Client: How does a nanobody grip a patch where oily side chains sit among acids and amides, spread over strands and loops? It has to cover the hydrophobic groups without leaving the polar ones short of partners. My target is a bacterial fluoroacetyl-CoA-specific thioesterase-like domain-containing protein.

Target sequence: MLNTPKIQVNSSLTIQRKVTEEDTALNYGSGKLEKLFATPKLVALMIEVSVKLIDDKLPEGFITVGKMAEVVHEKPTILGQTVSIKVEVKRFDGNKILLDMVAFDEVGIIGRGTHERIIVNKKALLERANKRAEKLANKDF

Starting nanobody: EVQLVESGGGLVQAGGSLRLSCVASGITVSTAFLAWYRQPPGNERDWVATIIDDSTGYADSVKGRFTVSRDNAKNTLYLQMNSLEPEDTATYYCWDYQNGIWGQGTLVTVSS

This is the structural model for those sequences.
């Protein structure tokens, strides 16, 4: 019997990643901290893990989109260390999923956050976005 | 305890229509993430249609012929099946993504 994917409160996923030069503050933000893991990349990885936890469980044509992310980057991590990103489903209510996120390096916790994602039909979302763009084309009567 | 009970299956001629029902208890259909799946004889269960909030989605094989909907007062999910084809013959199941619960299924047989 084929198992159908389940989105359950308290399910989690942890993914590890080695910090490379592309992940450092040289490529994000100020451009002056070339050896330190950048806050925007921490947020991006947290969102990536959130998507991996959820979107493979959705039926064809459905995805999640990010609505909110709140992240505190508490500790610096130097280039070459491994970071671990853990994301957990905290609440599943209608089309809304609230996730808790924690990041570790090889020393300990480096950041925490919450993230809200919305389940949407991909085609319908793209149609709405295109309709917004069409309003710009119609402004020059 | 979450339960899903399908009904409305039966024998129908090709080109005909049928409406399936899935009555839920232990969950609120208006806020649930629910789907219809079907299992043709000797095959795996295939996704048919999904509803969450105001969004619906359909497998390519049923688009334009099948409509998923719900009646929140009756706590019931529906599948309206039109222009039925012999290839639609299957046991149809209701699925709750959040709780991982199947119904018992209802058999639909489409004769040529």
């Amino acid at each position: 019997m084929l198992n159908t994917p389940k989105i359950q409160v308290n399910s989690s996923l942890t993914i590890q990643r080695k910090v490379t030069e592309e992940d450092t503050a040289l490529n994000y933000g100020s451009g002056k901290l070339e050896k330190l893991f950048a806050t925007p990349k921490l947020v991006a990885l947290m969102i990536e893990v959130s998507v991996k936890l959820i979107d493979d469980k959705l039926p064809e044509g459905f995805i999640t989109v990010g609505k909110m992310a709140e992240v505190v980057h508490e500790k610096p991590t130097i280039l070459g260390q491994t970071v671990s990103i853990k994301v957990e489903v905290k609440r599943f209510d209608g089309n809304k999923i609230l996730l808790d996120m924690v990041a570790f390096d090889e020393v300990g916790i480096i950041g925490r956050g919450t993230h809200e994602r919305i389940i949407v039909n991909k085609k319908a979302l793209l149609e709405r976005a295109n309709k917004r763009a069409e309003k710009l084309a119609n402004k020059d009567f | 305890e979450v339960q899903l009970v399908e009904s409305g299956g039966g024998l129908v001629q090709a080109g005909g229509s049928l409406r399936l029902s899935c009555v839920a208890s232990g969950i609120t259909v208006s806020t649930a993430f629910l789907a219809w799946y079907r299992q043709p004889p000797g095959n795996e269960r295939d996704w048919v249609a999904t509803i969450i909030d105001d969004s619906t989605g359909y497998a390519d094989s049923v688009k334009g012929r099948f409509t998923v909907s719900r009646d929140n007062a009756k706590n019931t999910l529906y599948l309206q099946m039109n222009s039925l084809e012999p290839e639609d013959t299957a046991t149809y199941y209701c699925w709750d993504y959040q709780n991982g619960i199947w119904g018992q299924g209802t058999l639909v047989t489409v004769s040529s």

Consultant: Every structure and effect here is a computer prediction, not a measurement. Residues are numbered sequentially along each chain, without an antibody scheme. Each design is compared with the baseline, meaning the best so far. Initially that is your starting nanobody, which has no reliable placement on the target.

Client: What does T50→I/S55→T do in the binder's CDR2 loop?

Consultant: Computed binding goes down. Both substitutions add hydrophobic bulk, and the first removes a hydroxyl. With no trustworthy pose before or after, contacts can't explain the drop.

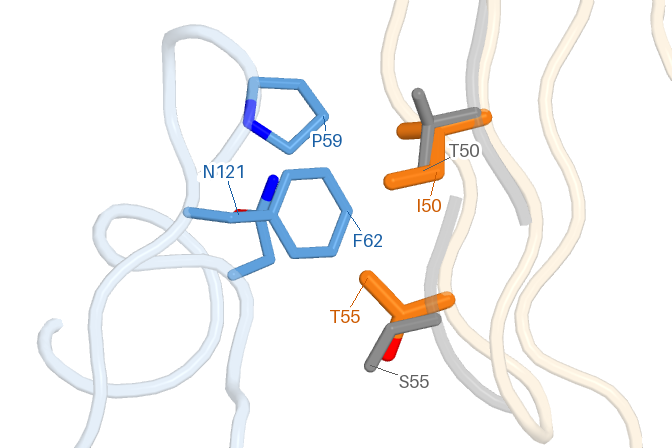
T50→I/S55→T near target P59, F62 and N121, with old side chains gray, new ones orange and target residues blue. Here and below, any dashes link polar atoms that lie close in one sampled model; the text goes by what most predictions agree on, which may be fewer bonds.

Client: And T50→W alone?

Consultant: It scores below the baseline. A large indole replaces a small polar group, but the nanobody's position stays uncertain, so I can't point to a clash.

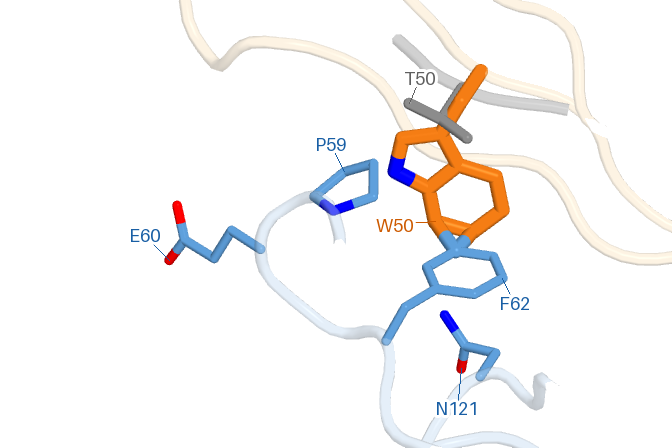
T50→W with target P59, E60, F62 and N121.

Client: What about G100→W in CDR3?

Consultant: The predicted effect is negative. Losing glycine may restrict the loop's shape, though that is only an inference without a dependable pose.

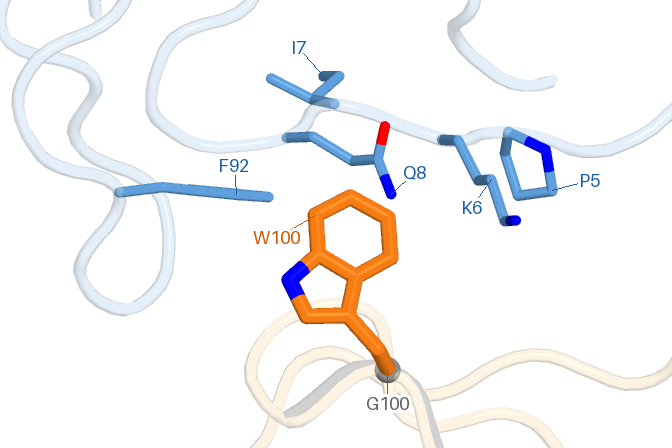
G100→W with target K6, I7 and F92, the old binder overlaid on the new pose.

Client: How does D53→E/Y97→R fare?

Consultant: Computed binding falls. The pair lengthens an acid in CDR2 and trades an aromatic ring for a positive charge in CDR3. There are no reliable contacts to interpret, and the starting sequence remains the baseline.

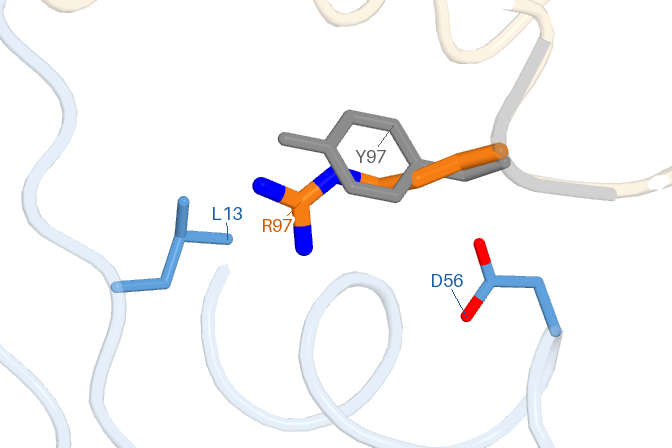
Y97→R with target L13 and D56, the old binder overlaid on the new pose.

Client: What happens with I52→L/Q98→N?

Consultant: Computed binding goes up, and both substitutions carry forward. The nanobody now takes a defined position. In CDR2, its L52 rests against target N95 and I119. In CDR3, its N98 meets target D93 and G94 and hydrogen-bonds to the G94 backbone. Leucine moves a branch point and asparagine shortens an amide side chain by one carbon, so the gain plausibly comes from shape and reach. I can't credit either alone.

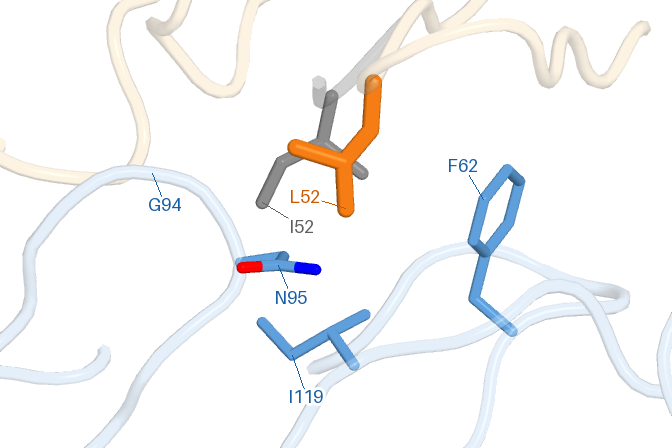
I52→L with target F62, G94, N95 and I119.

Client: On that baseline, what does T50→I do by itself?

Consultant: The predicted effect is negative, so T50 stays. Either side chain lies against target P59 and F62, but with isoleucine the binder's F33 loses its contact with P59. Replacing a hydroxyl with an ethyl group may disturb the neighboring packing, even on a hydrophobic patch.

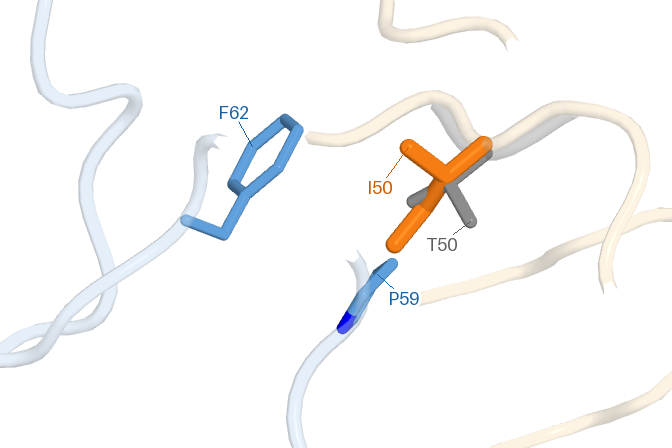
T50→I with target P59 and F62.

Client: And G57→Q/Y97→D?

Consultant: That design scores far below the baseline and loses its defined pose. Beforehand, binder G57 in CDR2 only grazes target F62, while binder Y97 lies against target P59 and F92. Aspartate would put a charge beside those nonpolar rings, and glutamine adds bulk where there was no side chain. Either could be responsible.

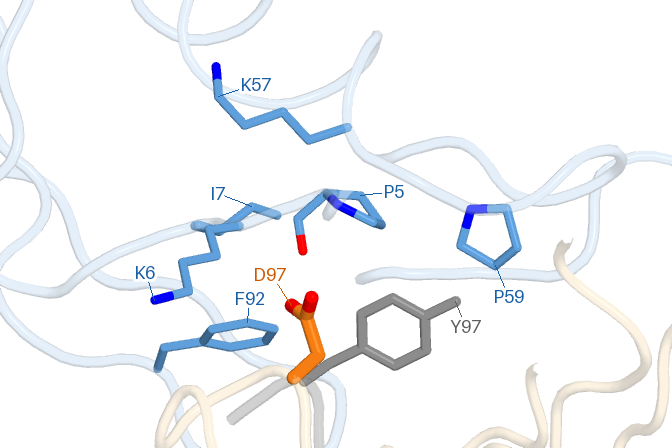
Y97→D with target I7, P59 and F92, the variant overlaid on the earlier pose.

Client: What about F33→M in CDR1?

Consultant: It scores above the baseline and takes its place. The phenylalanine touches target L58, P59, F92 and I119, whereas methionine keeps only P59 and I119, so the contacts alone don't explain the gain. Perhaps a flexible, unbranched chain fits this hydrophobic spot more comfortably than a rigid ring.

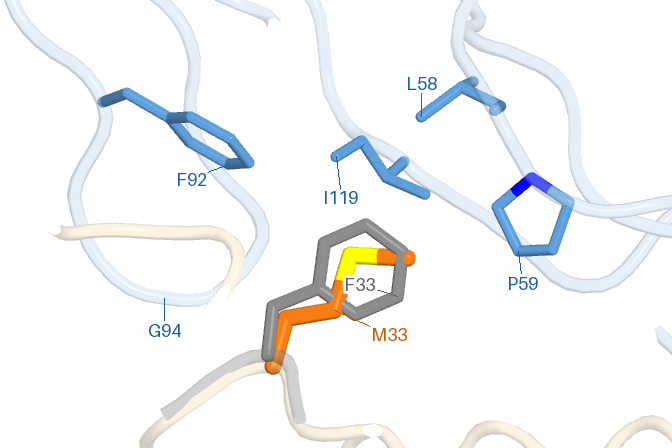
F33→M with target L58, P59, F92 and I119.

Client: What comes of M33→I/T50→W?

Consultant: Computed binding drops sharply, and the placement becomes unreliable. In the baseline, binder M33 and T50 share target P59, with M33 also reaching I119 and T50 reaching F62. A branched chain and a bulky indole may crowd that shared surface. Tryptophan is also unfavorable alone in the starting sequence, but isoleucine's share is unknown.

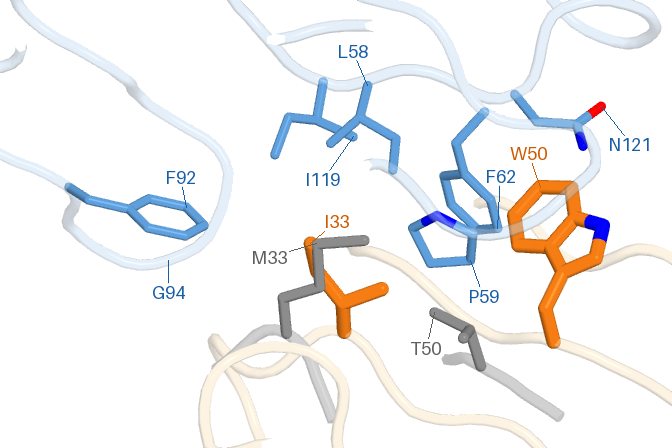
M33→I/T50→W with target P59, F62, F92 and I119.

Client: How about G57→Y/N98→G?

Consultant: The predicted effect is strongly negative, with no convincing pose left. In the current baseline, binder N98 leans on target F92 and still hydrogen-bonds to the G94 backbone. Glycine removes that side chain, while tyrosine adds a large ring where binder G57 skims target F62. The two effects can't be separated here.

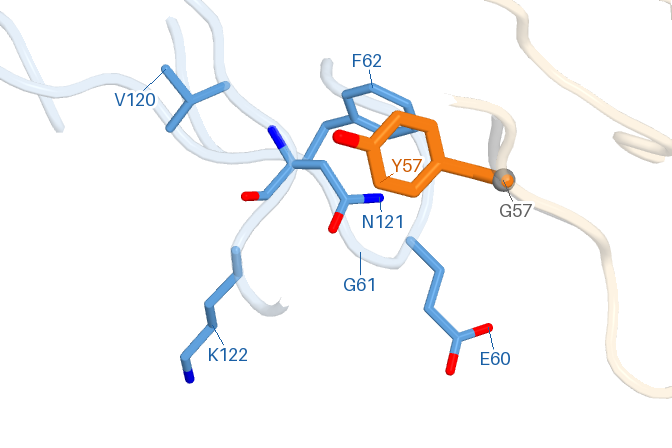
G57→Y with target E60, F62 and N121, the variant overlaid on the earlier pose.

Client: What does N98→T do alone?

Consultant: Computed binding goes down steeply, and the pose is no longer dependable. Threonine can form hydrogen bonds, but its hydroxyl sits on a shorter, branched side chain. It probably can't reproduce asparagine's link to the target's G94 backbone while fitting beside F92.

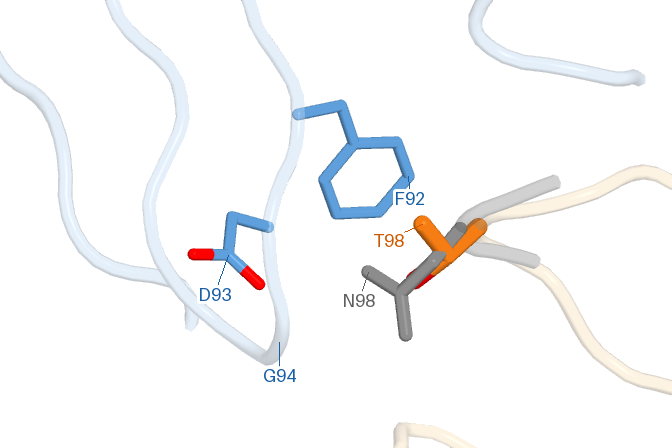
N98→T with target F92, D93 and G94.

Client: And N98→M?

Consultant: It scores far below the baseline, also without a settled placement. Methionine could in principle cover target F92, but its side chain has no hydrogen-bond donor for G94. Taken with threonine, this suggests that the position needs a polar group of a particular geometry. N98 stays.

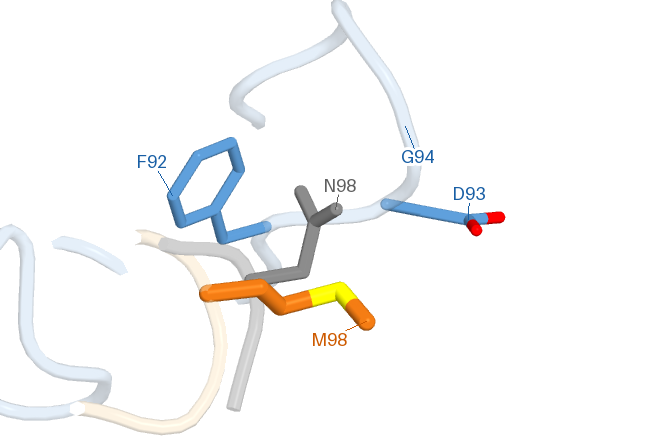
N98→M with target F92, D93 and G94.

Client: What happens with T31→N/D53→Y?

Consultant: The predicted effect is positive, and both join the baseline. Binder position 31 in CDR1 just brushes target G94 with either residue. In CDR2, D53 hardly reaches target N95, whereas Y53 sits against it. A broad ring covering an amide is a plausible source of the gain, but neither substitution appears alone, so the credit stays with the pair.

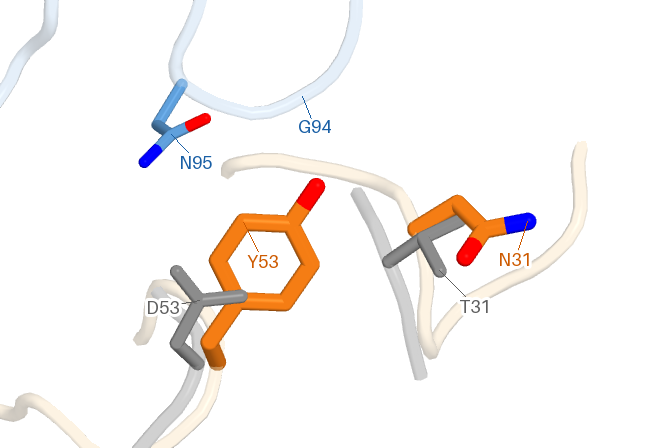
T31→N/D53→Y with target G94 and N95.

Client: How does Y97→K fare?

Consultant: Computed binding falls a long way, and the nanobody has no clear position. The tyrosine lies against target P59 and F92, and aromatic rings pair well with both proline and phenylalanine. Lysine is flexible and charged, so it likely can't replace that flat surface. This time the loss traces to position 97 alone.

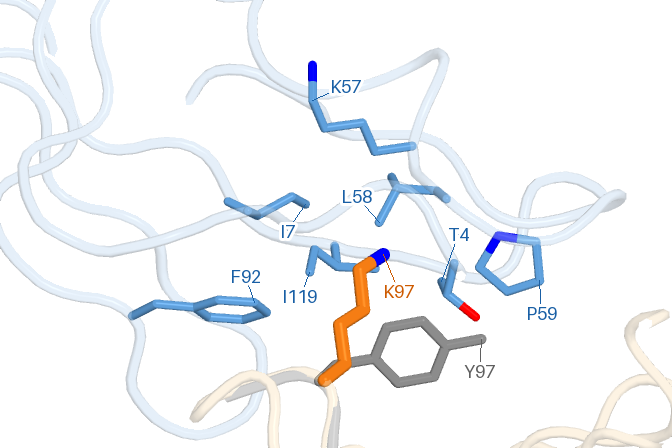
Y97→K with target K57, P59 and F92, the variant overlaid on the earlier pose.

Client: What about T56→L/Y97→L?

Consultant: The design scores far below the baseline, and its pose is uncertain. Binder T56 in CDR2 makes only glancing contact with target F62 and N121, while Y97 covers target P59 and F92. Leucine at 97 keeps hydrophobicity but gives up the ring, hinting that oiliness is not enough, although the substitution at 56 could also contribute.

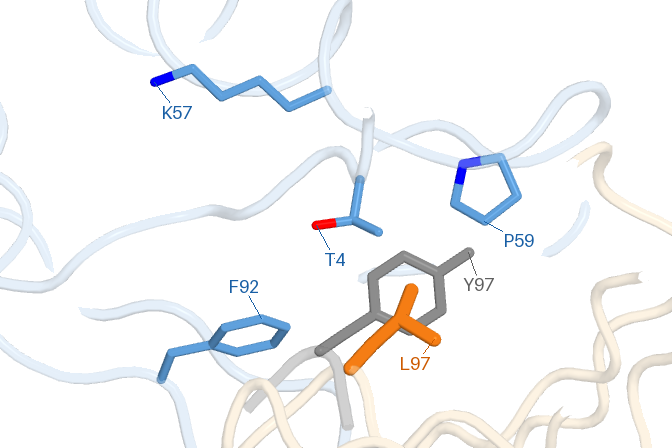
Y97→L with target T4, K57, P59 and F92.

Client: Which design is best overall?

Consultant: The one carrying T31→N/F33→M/I52→L/D53→Y/Q98→N. Its computed binding is far above the start's, and its predicted interface is moderately confident.

Final sequence: EVQLVESGGGLVQAGGSLRLSCVASGITVSNAMLAWYRQPPGNERDWVATILYDSTGYADSVKGRFTVSRDNAKNTLYLQMNSLEPEDTATYYCWDYNNGIWGQGTLVTVSS

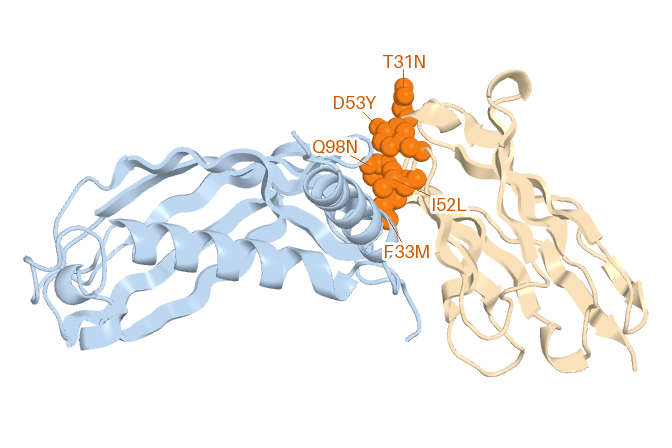
The whole final complex, with the target pale blue, the binder pale orange and side chains that differ from the start as orange spheres.

Client: So what does this target want from a binder?

Consultant: The predictions favor closely fitted cover for target P59, F62, F92 and I119, together with a hydrogen bond to the G94 backbone. Single substitutions give the clearest evidence, supporting the binder's aromatic Y97, the short amide of N98, a flexible M33 and a small T50. Binder L52 and Y53 add hydrophobic and aromatic surface around target N95, though each is supported only as half of a pair, and binder S55 rests on target F62.

The modelled framework also holds the target's N-terminus. Binder Y37 hydrogen-bonds to target T4, which W102 and CDR3's W95 also touch, while binder E44 and R45 meet target M1 and L2. Binder W47 lies against target P59 and E60, and binder D60 puts a like charge near that E60. None of these positions is varied, so their importance is untested.

The predictions disfavor lysine at binder position 97, threonine or methionine at 98, and bulkier hydrophobic residues at 50. Larger side chains at 56 and 57 are suspect, but they appear only alongside the loss of Y97 or N98. Above all, the predictions favor keeping that ring and that amide together in CDR3.